The target is a cupin domain-containing protein from Phyllobacteriaceae.

Target sequence: MRRLSAPRGDAIPNNDRYPALVYPGVLGGANAPADIHALYARNGWGGGWTWEVFPFHHFHPDAFEALAVASGSARLMLGGPQGEEIDVQAGDVIVLPPGYGHRLIEKRDGFAVCGAYPAGQEDYTTLRDSDGYDDDVLAEMRRVPPPERDPIHGLPYAETA

Starting minibinder: QEYEISFPDSPEESEEIYKIAEEIAEKLVKEGKLSPNVRINGMGSLEDEKGEEYLVIDFQIPKSKKLPKRLKIEGIFPLKRQ

Co-folded model of the target and the binder:
Amino acid sequence: MRRLSAPRGDAIPNNDRYPALVYPGVLGGANAPADIHALYARNGWGGGWTWEVFPFHHFHPDAFEALAVASGSARLMLGGPQGEEIDVQAGDVIVLPPGYGHRLIEKRDGFAVCGAYPAGQEDYTTLRDSDGYDDDVLAEMRRVPPPERDPIHGLPYAETA
Amino acid sequence: QEYEISFPDSPEESEEIYKIAEEIAEKLVKEGKLSPNVRINGMGSLEDEKGEEYLVIDFQIPKSKKLPKRLKIEGIFPLKRQ
């Protein structure tokens, strides 16, 4: 597991309290969407969907987000223009704290992700780099409670982040 | 209006689906069913009670003091893989 951070940018705030988490190969071949969504639900994450990652740089000021790769592979940019490009493939999982930028750079082989959110955060807002942010957005981000458990192992989130 | 929607496997297929979503939003705006300020907030497939996949398009209206933070309007389209 990796913990990523990125500097606060002009348009993408990222998060100065919580890192992005990357779990390489953690699903161990159990990456069918039904299995991923069942795993999320057991660990208290809901609002599940299966799709891809948008190609525009965006963040959610009001939610943590889990993205598990069900199929294919992709290159993502995480953390705004000053962040990192990462390669992901089926079996990988990413957890993004509120405000953490992400976008699709390239995809192949039927790339699909399963997304989910902690209880009470399923009605998330999507803001784009073109929207920017202000102090009200930053205050909203600070009020988002961390989940009790991580979405994969069900361990206390405070011990995982 | 009828659309051919399959889970996208390439950036070009993704762009076509996003254009379809924009066309749907424009039609709903013209019909008075959506605000002209809507934009795509989320997009994803779900399964119904019979296990059939369908695409949901989540539209957001910019925040205002008199409107909810988010309005969700589900566009339901059979989604085919393969």
């Amino acid at each position: 597991m990796r913990r990523l951070s990125a500097p606060r940018g002009d348009a993408i705030p990222n998060n100065d309290r919580y890192p992005a988490l990357v779990y390489p190969g953690v699903l161990g071949g159990a990456n069918a969407p039904a299995d991923i969504h069942a795993l999320y639900a057991r660990n208290g994450w809901g609002g599940g969907w299966t799709w891809e990652v948008f190609p525009f740089h965006h963040f959610h000021p009001d939610a943590f987000e889990a993205l598990a790769v069900a199929s294919g592979s992709a290159r993502l940019m995480l953390g705004g223009p000053q962040g990192e490009e990462i390669d992901v493939q089926a079996g990988d999982v990413i957890v993004l704290p509120p405000g953490y930028g992400h976008r699709l750079i390239e995809k192949r082989d039927g790339f699909a992700v399963c997304g989910a959110y902690p209880a009470g955060q399923e009605d998330y807002t999507t803001l784009r780099d073109s929207d920017g942010y202000d102090d009200d957005v930053l205050a909203e981000m600070r009020r988002v409670p961390p989940p009790e458990r991580d979405p994969i192992h069900g361990l206390p989130y405070a011990e995982t982040a | 209006q009828e659309y051919e929607i399959s889970f996208p496997d390439s950036p070009e297929e993704s762009e076509e689906i996003y254009k379809i979503a924009e066309e749907i939003a424009e039609k709903l705006v013209k019909e008075g069913k959506l605000s002209p300020n809507v934009r795509i907030n989320g997009m994803g497939s779900l399964e119904d009670e019979k296990g059939e996949e369908y695409l949901v398009i989540d539209f957001q209206i910019p925040k205002s003091k008199k409107l909810p933070k988010r309005l969700k309007i589900e566009g339901i389209f059979p989604l085919k893989r393969q």

All structures and effects on binding here are computed rather than measured, and may be mistaken.

S14A/N41Y is predicted to weaken binding sharply. In the parent, helix residue S14 hydrogen-bonds to target E52 and K107, and strand residue N41 to target Y124 and T126. Alanine removes the hydroxyl and tyrosine replaces a compact amide with a bulky ring. The mutant cannot be placed reliably, and either change could be responsible.

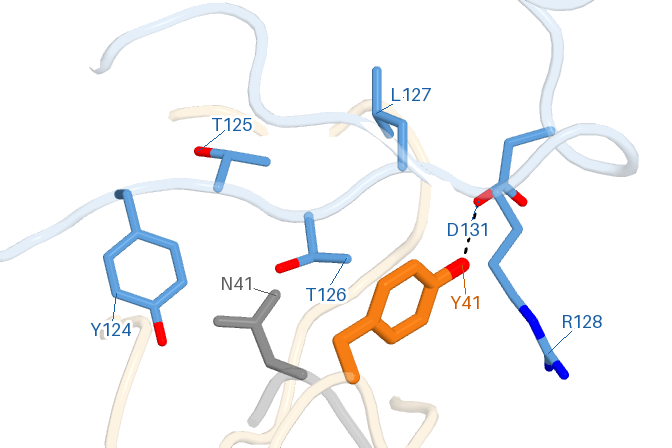
N41Y beside target Y124, T126 and R128, with the old side chain gray, the new one orange and target residues blue. Only one of the repeated predictions is pictured each time, with dashes for its possible hydrogen bonds; only those that persist from model to model count as bonds in the text.

P11V is predicted to be tolerated, with no clear gain. In the binder's helix, proline only grazes target K107, whereas valine rests against target L104 and E106. Binder E22 gains a salt bridge to target R128, but S14 loses its bond to target K107, so the changes may cancel. The parent stays.

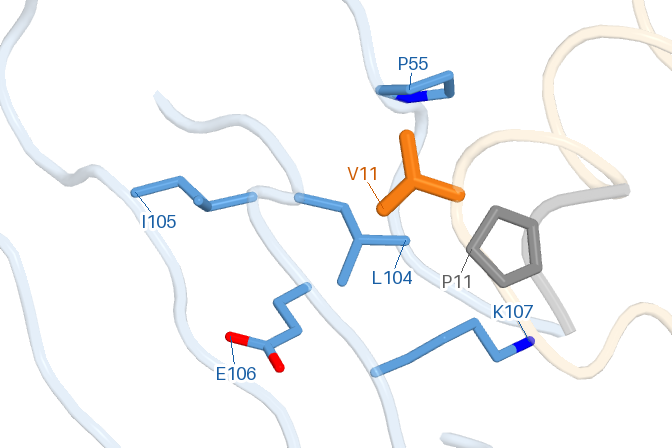
P11V with target L104, E106 and K107.

With P8E/M43P, the modelled interface deteriorates severely, leaving no dependable pose. Both original residues lie against target W51; P8 also bonds through its backbone to target K107, and M43 touches target F54. Glutamate brings charge to an aromatic surface, while proline, lacking a backbone NH, may disrupt the binder's strand.

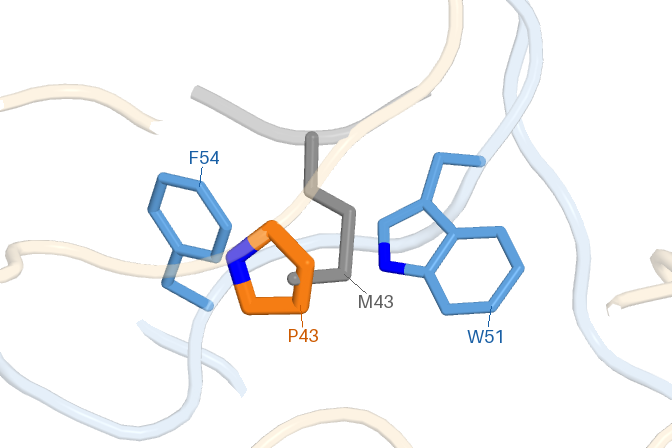
M43P with target W51 and F54.

D9Q/K69R ranks level with the parent and is not kept. Loop residue 9 gives up its hydrogen bond to the backbone of target G110. In another loop, R69 makes a salt bridge to target D123 and bonds to the backbone of target Y124, where lysine had no lasting contact. The gain may offset the loss.

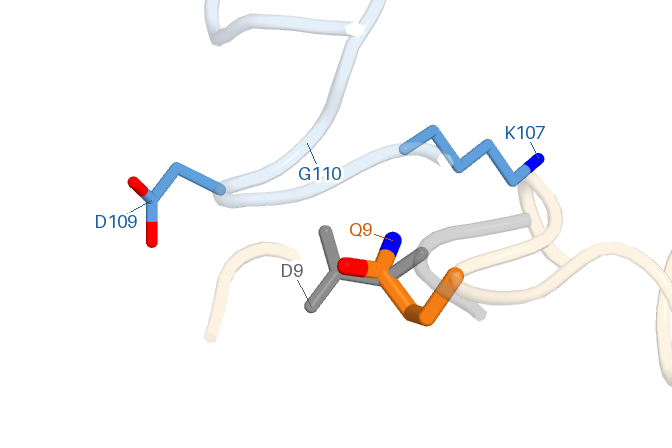
D9Q near target K107, D109 and G110.

S14A/R39W is expected to reduce affinity greatly. The binder again loses the hydroxyl that reaches target E52. On the strand, tryptophan would relieve the like-charge approach of R39 to target R128, but sacrifices its salt bridge to target D131. No convincing complex emerges to distinguish these effects.

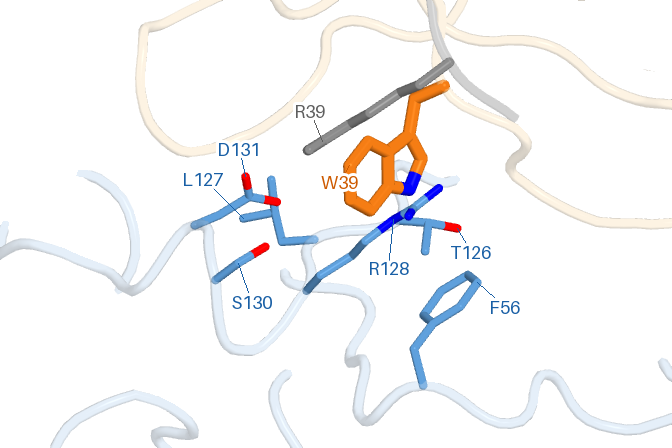
R39W overlaid on the parent's pose, near target R128 and D131.

S6I/P11V is predicted to be advantageous and becomes the parent. V11 again meets target L104 and E106, binder E15 now leans on target P55, and the bond from S14 to target K107 disappears. Since P11V alone was neutral, S6I seems to matter, alone or in combination. Loop position 6 has no steady target contact before or after, so the contacts do not explain how.

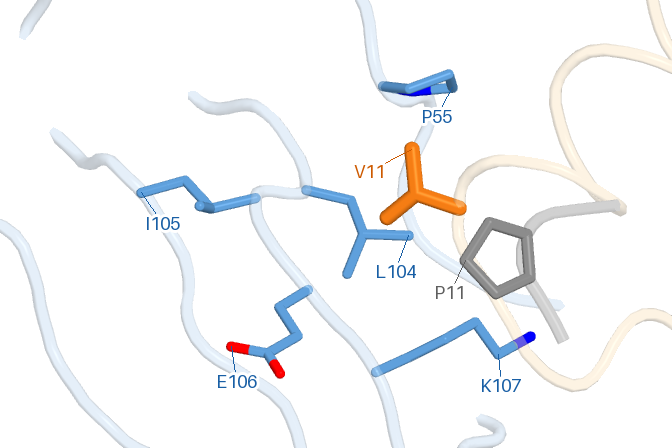
P11V with target L104, I105 and E106.

K65F/K66L ranks far worse, with no trustworthy pose. Neither loop lysine touches the target consistently, so lost contacts offer no explanation. Replacing two charges with hydrophobic groups may unsettle the binder's loop.

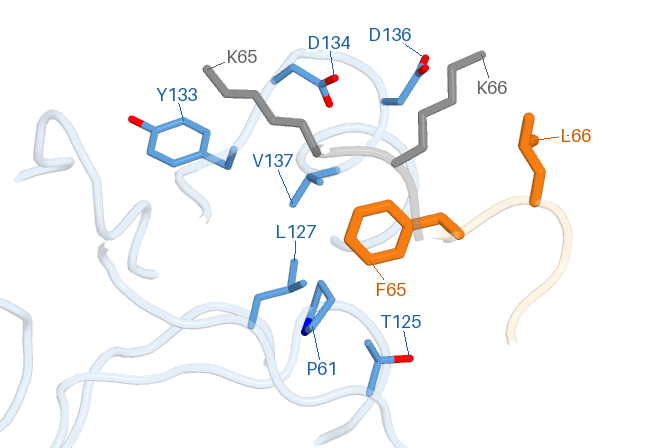
K65F/K66L overlaid on the parent's pose, near target L127, Y133 and D134.

G44K is predicted to strengthen binding and is carried forward. Glycine in this strand only brushes target W49, T50 and W51, whereas lysine lies against the W51 ring. Its long aliphatic stem suits an aromatic face, and replacing glycine may also steady the strand. Binder I5 and V11 gain packing on target W51 and I105, respectively, although M43 loses its packing on that tryptophan.

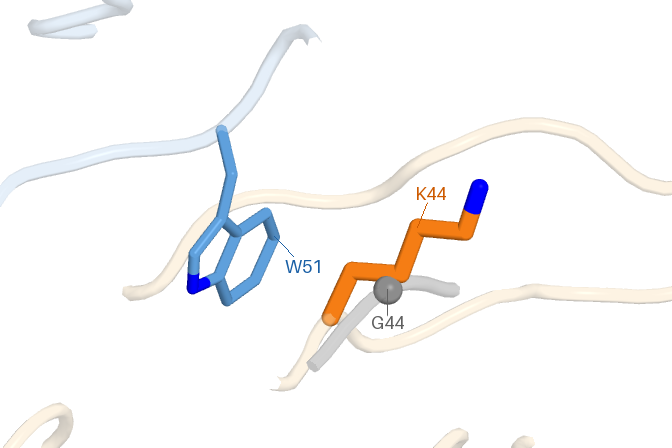
G44K beside target W51, with the parent overlaid on the mutant's pose.

M43V/K72F is predicted to be highly damaging. Both sites are on binder strands: M43 packs against target F54, and K72 forms a salt bridge with target D123. Valine has less reach, and phenylalanine cannot pair with a carboxylate. Either could account for the lack of a reliable pose.

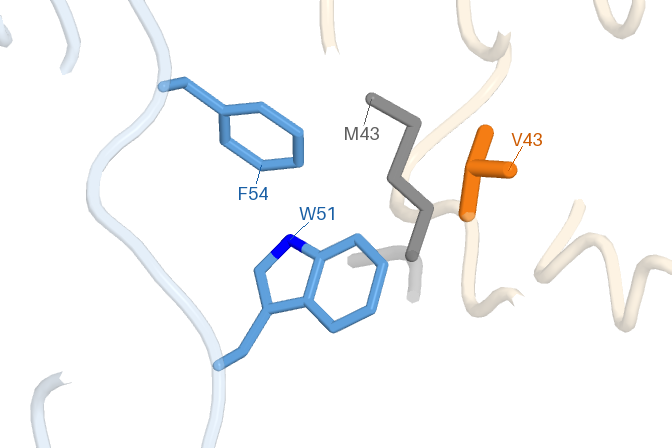
M43V with target W51 and F54.

For S14W/Q60T, a large drop in affinity is expected, and the binder's placement becomes uncertain. S14 fits against target P55 while bonding to target E52, a spot that tryptophan may overfill. Strand residue Q60 reaches the backbone of target Y124 and touches target T125, which may be too far for threonine.

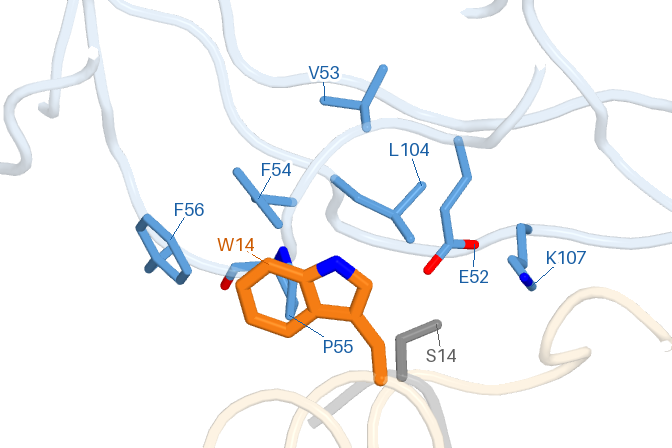
S14W overlaid on the parent's pose, among target E52, F54 and P55.

The modelled interface deteriorates markedly with V11E/N41K, and the binder shifts. Glutamate gives up valine's hydrophobic contact with target L104 and I105. K41 still bonds to the backbone of target Y124, and its own backbone still holds target T126, but asparagine's side-chain bonds to T126 are gone. Binder R70 also loses its salt bridge to target D62.

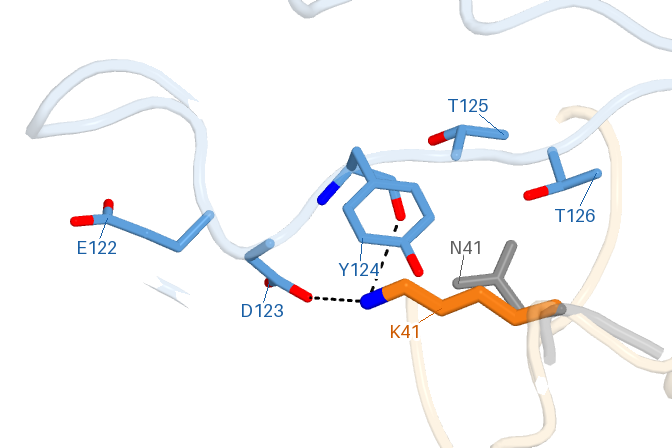
N41K with target Y124, T125 and T126.

N41Y/M43S ranks far below the parent and yields no credible pose. Tyrosine removes the amide that links the binder's strand to target Y124 and T126, while serine offers little to cover target F54. Both are plausible causes.

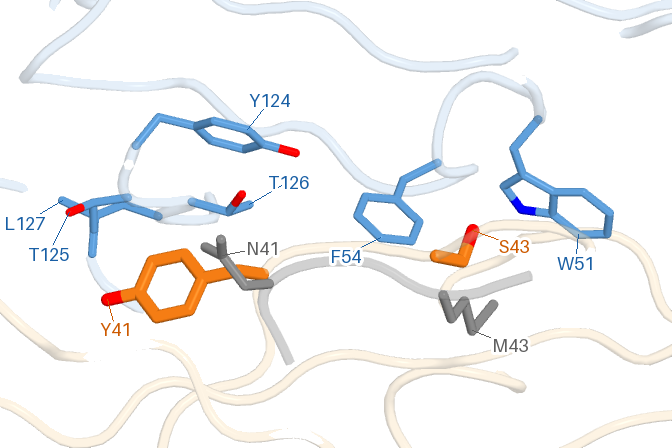
N41Y/M43S overlaid on the parent's pose, near target W51, F54, Y124 and T126.

D9Q/E16R is expected to enhance affinity and becomes the parent. Here D9 only skims target K107, whereas Q9 hydrogen-bonds to the backbone of target G110. Binder F7 gains contact with target G110 and F111, and M43 returns to target W51. Helix position 16 makes no lasting contact with either side chain, though its charge reversal could act indirectly. D9Q brought no gain alongside K69R, so neither mutation can take sole credit.

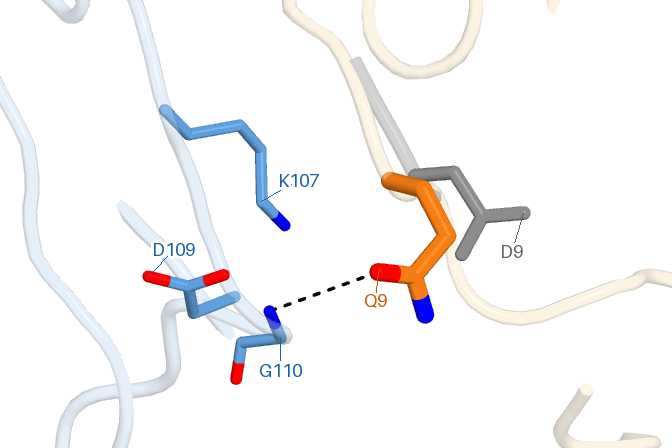
D9Q beside target K107, D109 and G110.

Q9E/M43V is predicted to weaken binding substantially. E9 loses the bond to target G110, perhaps because a carboxylate cannot donate a hydrogen bond as an amide can. V43 makes a backbone bond to target W51 but lacks methionine's packing on target W51 and F54. Binder F7 also slips off target G110 and F111.

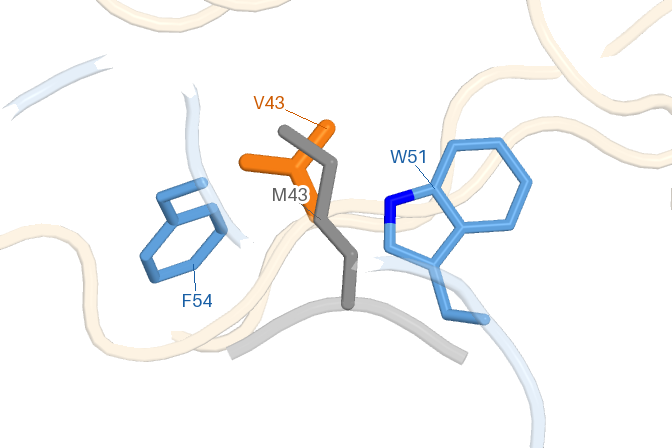
M43V with target W51 and F54.

L55Q/R70K ranks much worse. Strand residue L55 packs on target W51, while loop residue R70 forms salt bridges with target D62 and D123 and hydrogen bonds along target D123 to T125. Neither replacement keeps a steady contact. Lysine retains the charge, which suggests that arginine's reach and broad guanidinium group matter, though the lost leucine may contribute as much to the outcome.

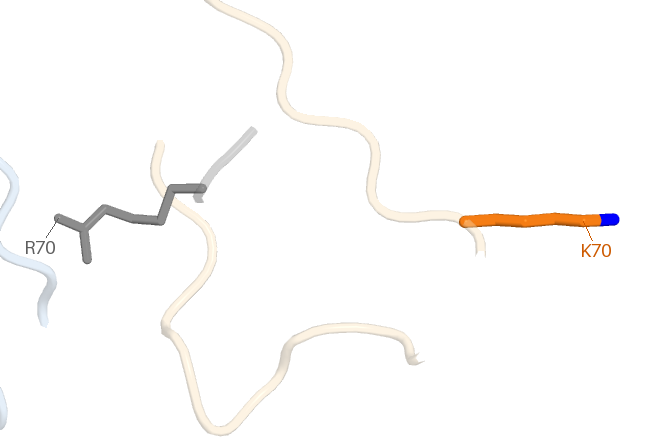
R70K with the parent overlaid on the mutant's pose and no target residue near enough to draw.

S45T/R70W is predicted to be very damaging. On the binder's strand, T45 touches target W51 but loses serine's backbone pairing and side-chain bond with target T50. W70 lies against target D123 and T125 without arginine's salt bridges or hydrogen bonds. The new packing appears to be a poor substitute for these polar links.

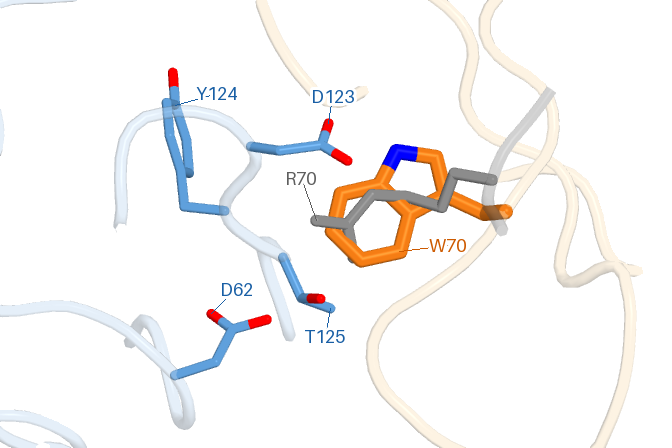
R70W with target D62, D123, Y124 and T125.

The best design carries S6I/D9Q/P11V/E16R/G44K. It ranks far better than the start, and its interface is predicted with confidence.

Final sequence: QEYEIIFPQSVEESERIYKIAEEIAEKLVKEGKLSPNVRINGMKSLEDEKGEEYLVIDFQIPKSKKLPKRLKIEGIFPLKRQ

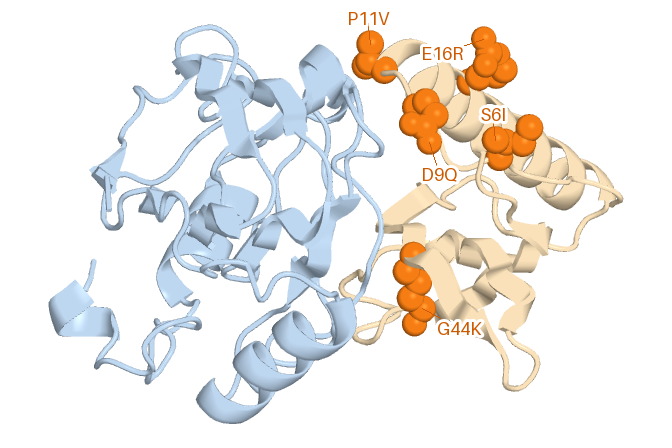
The final complex, with the target pale blue, the binder pale orange and side chains that differ from the start as orange spheres.

For this target, the predictions favor hydrophobic cover of W51, supplied by binder F7, P8, M43, L55 and L79, with the long methionine also reaching target F54. They favor lysine over glycine at binder position 44, which finally rests on target W49, and accommodate a small hydrophobic residue at 11 against target L104 and I105.

Around this patch, they favor compact polar side chains on the binder: S14 for target E52, S45 for the backbone of target T50, and N41 for target Y124 and T126. Binder Q9 offers an amide to target G110, and R70 and K72 offer positive charge to target D123, with the arginine also reaching target D62.

The predictions argue against shortening binder M43, putting aromatic rings in place of the polar anchors, introducing acids at binder positions 8, 9 or 11, and making the 65–66 loop hydrophobic. These cautions all come from paired mutations, so each position's share remains uncertain.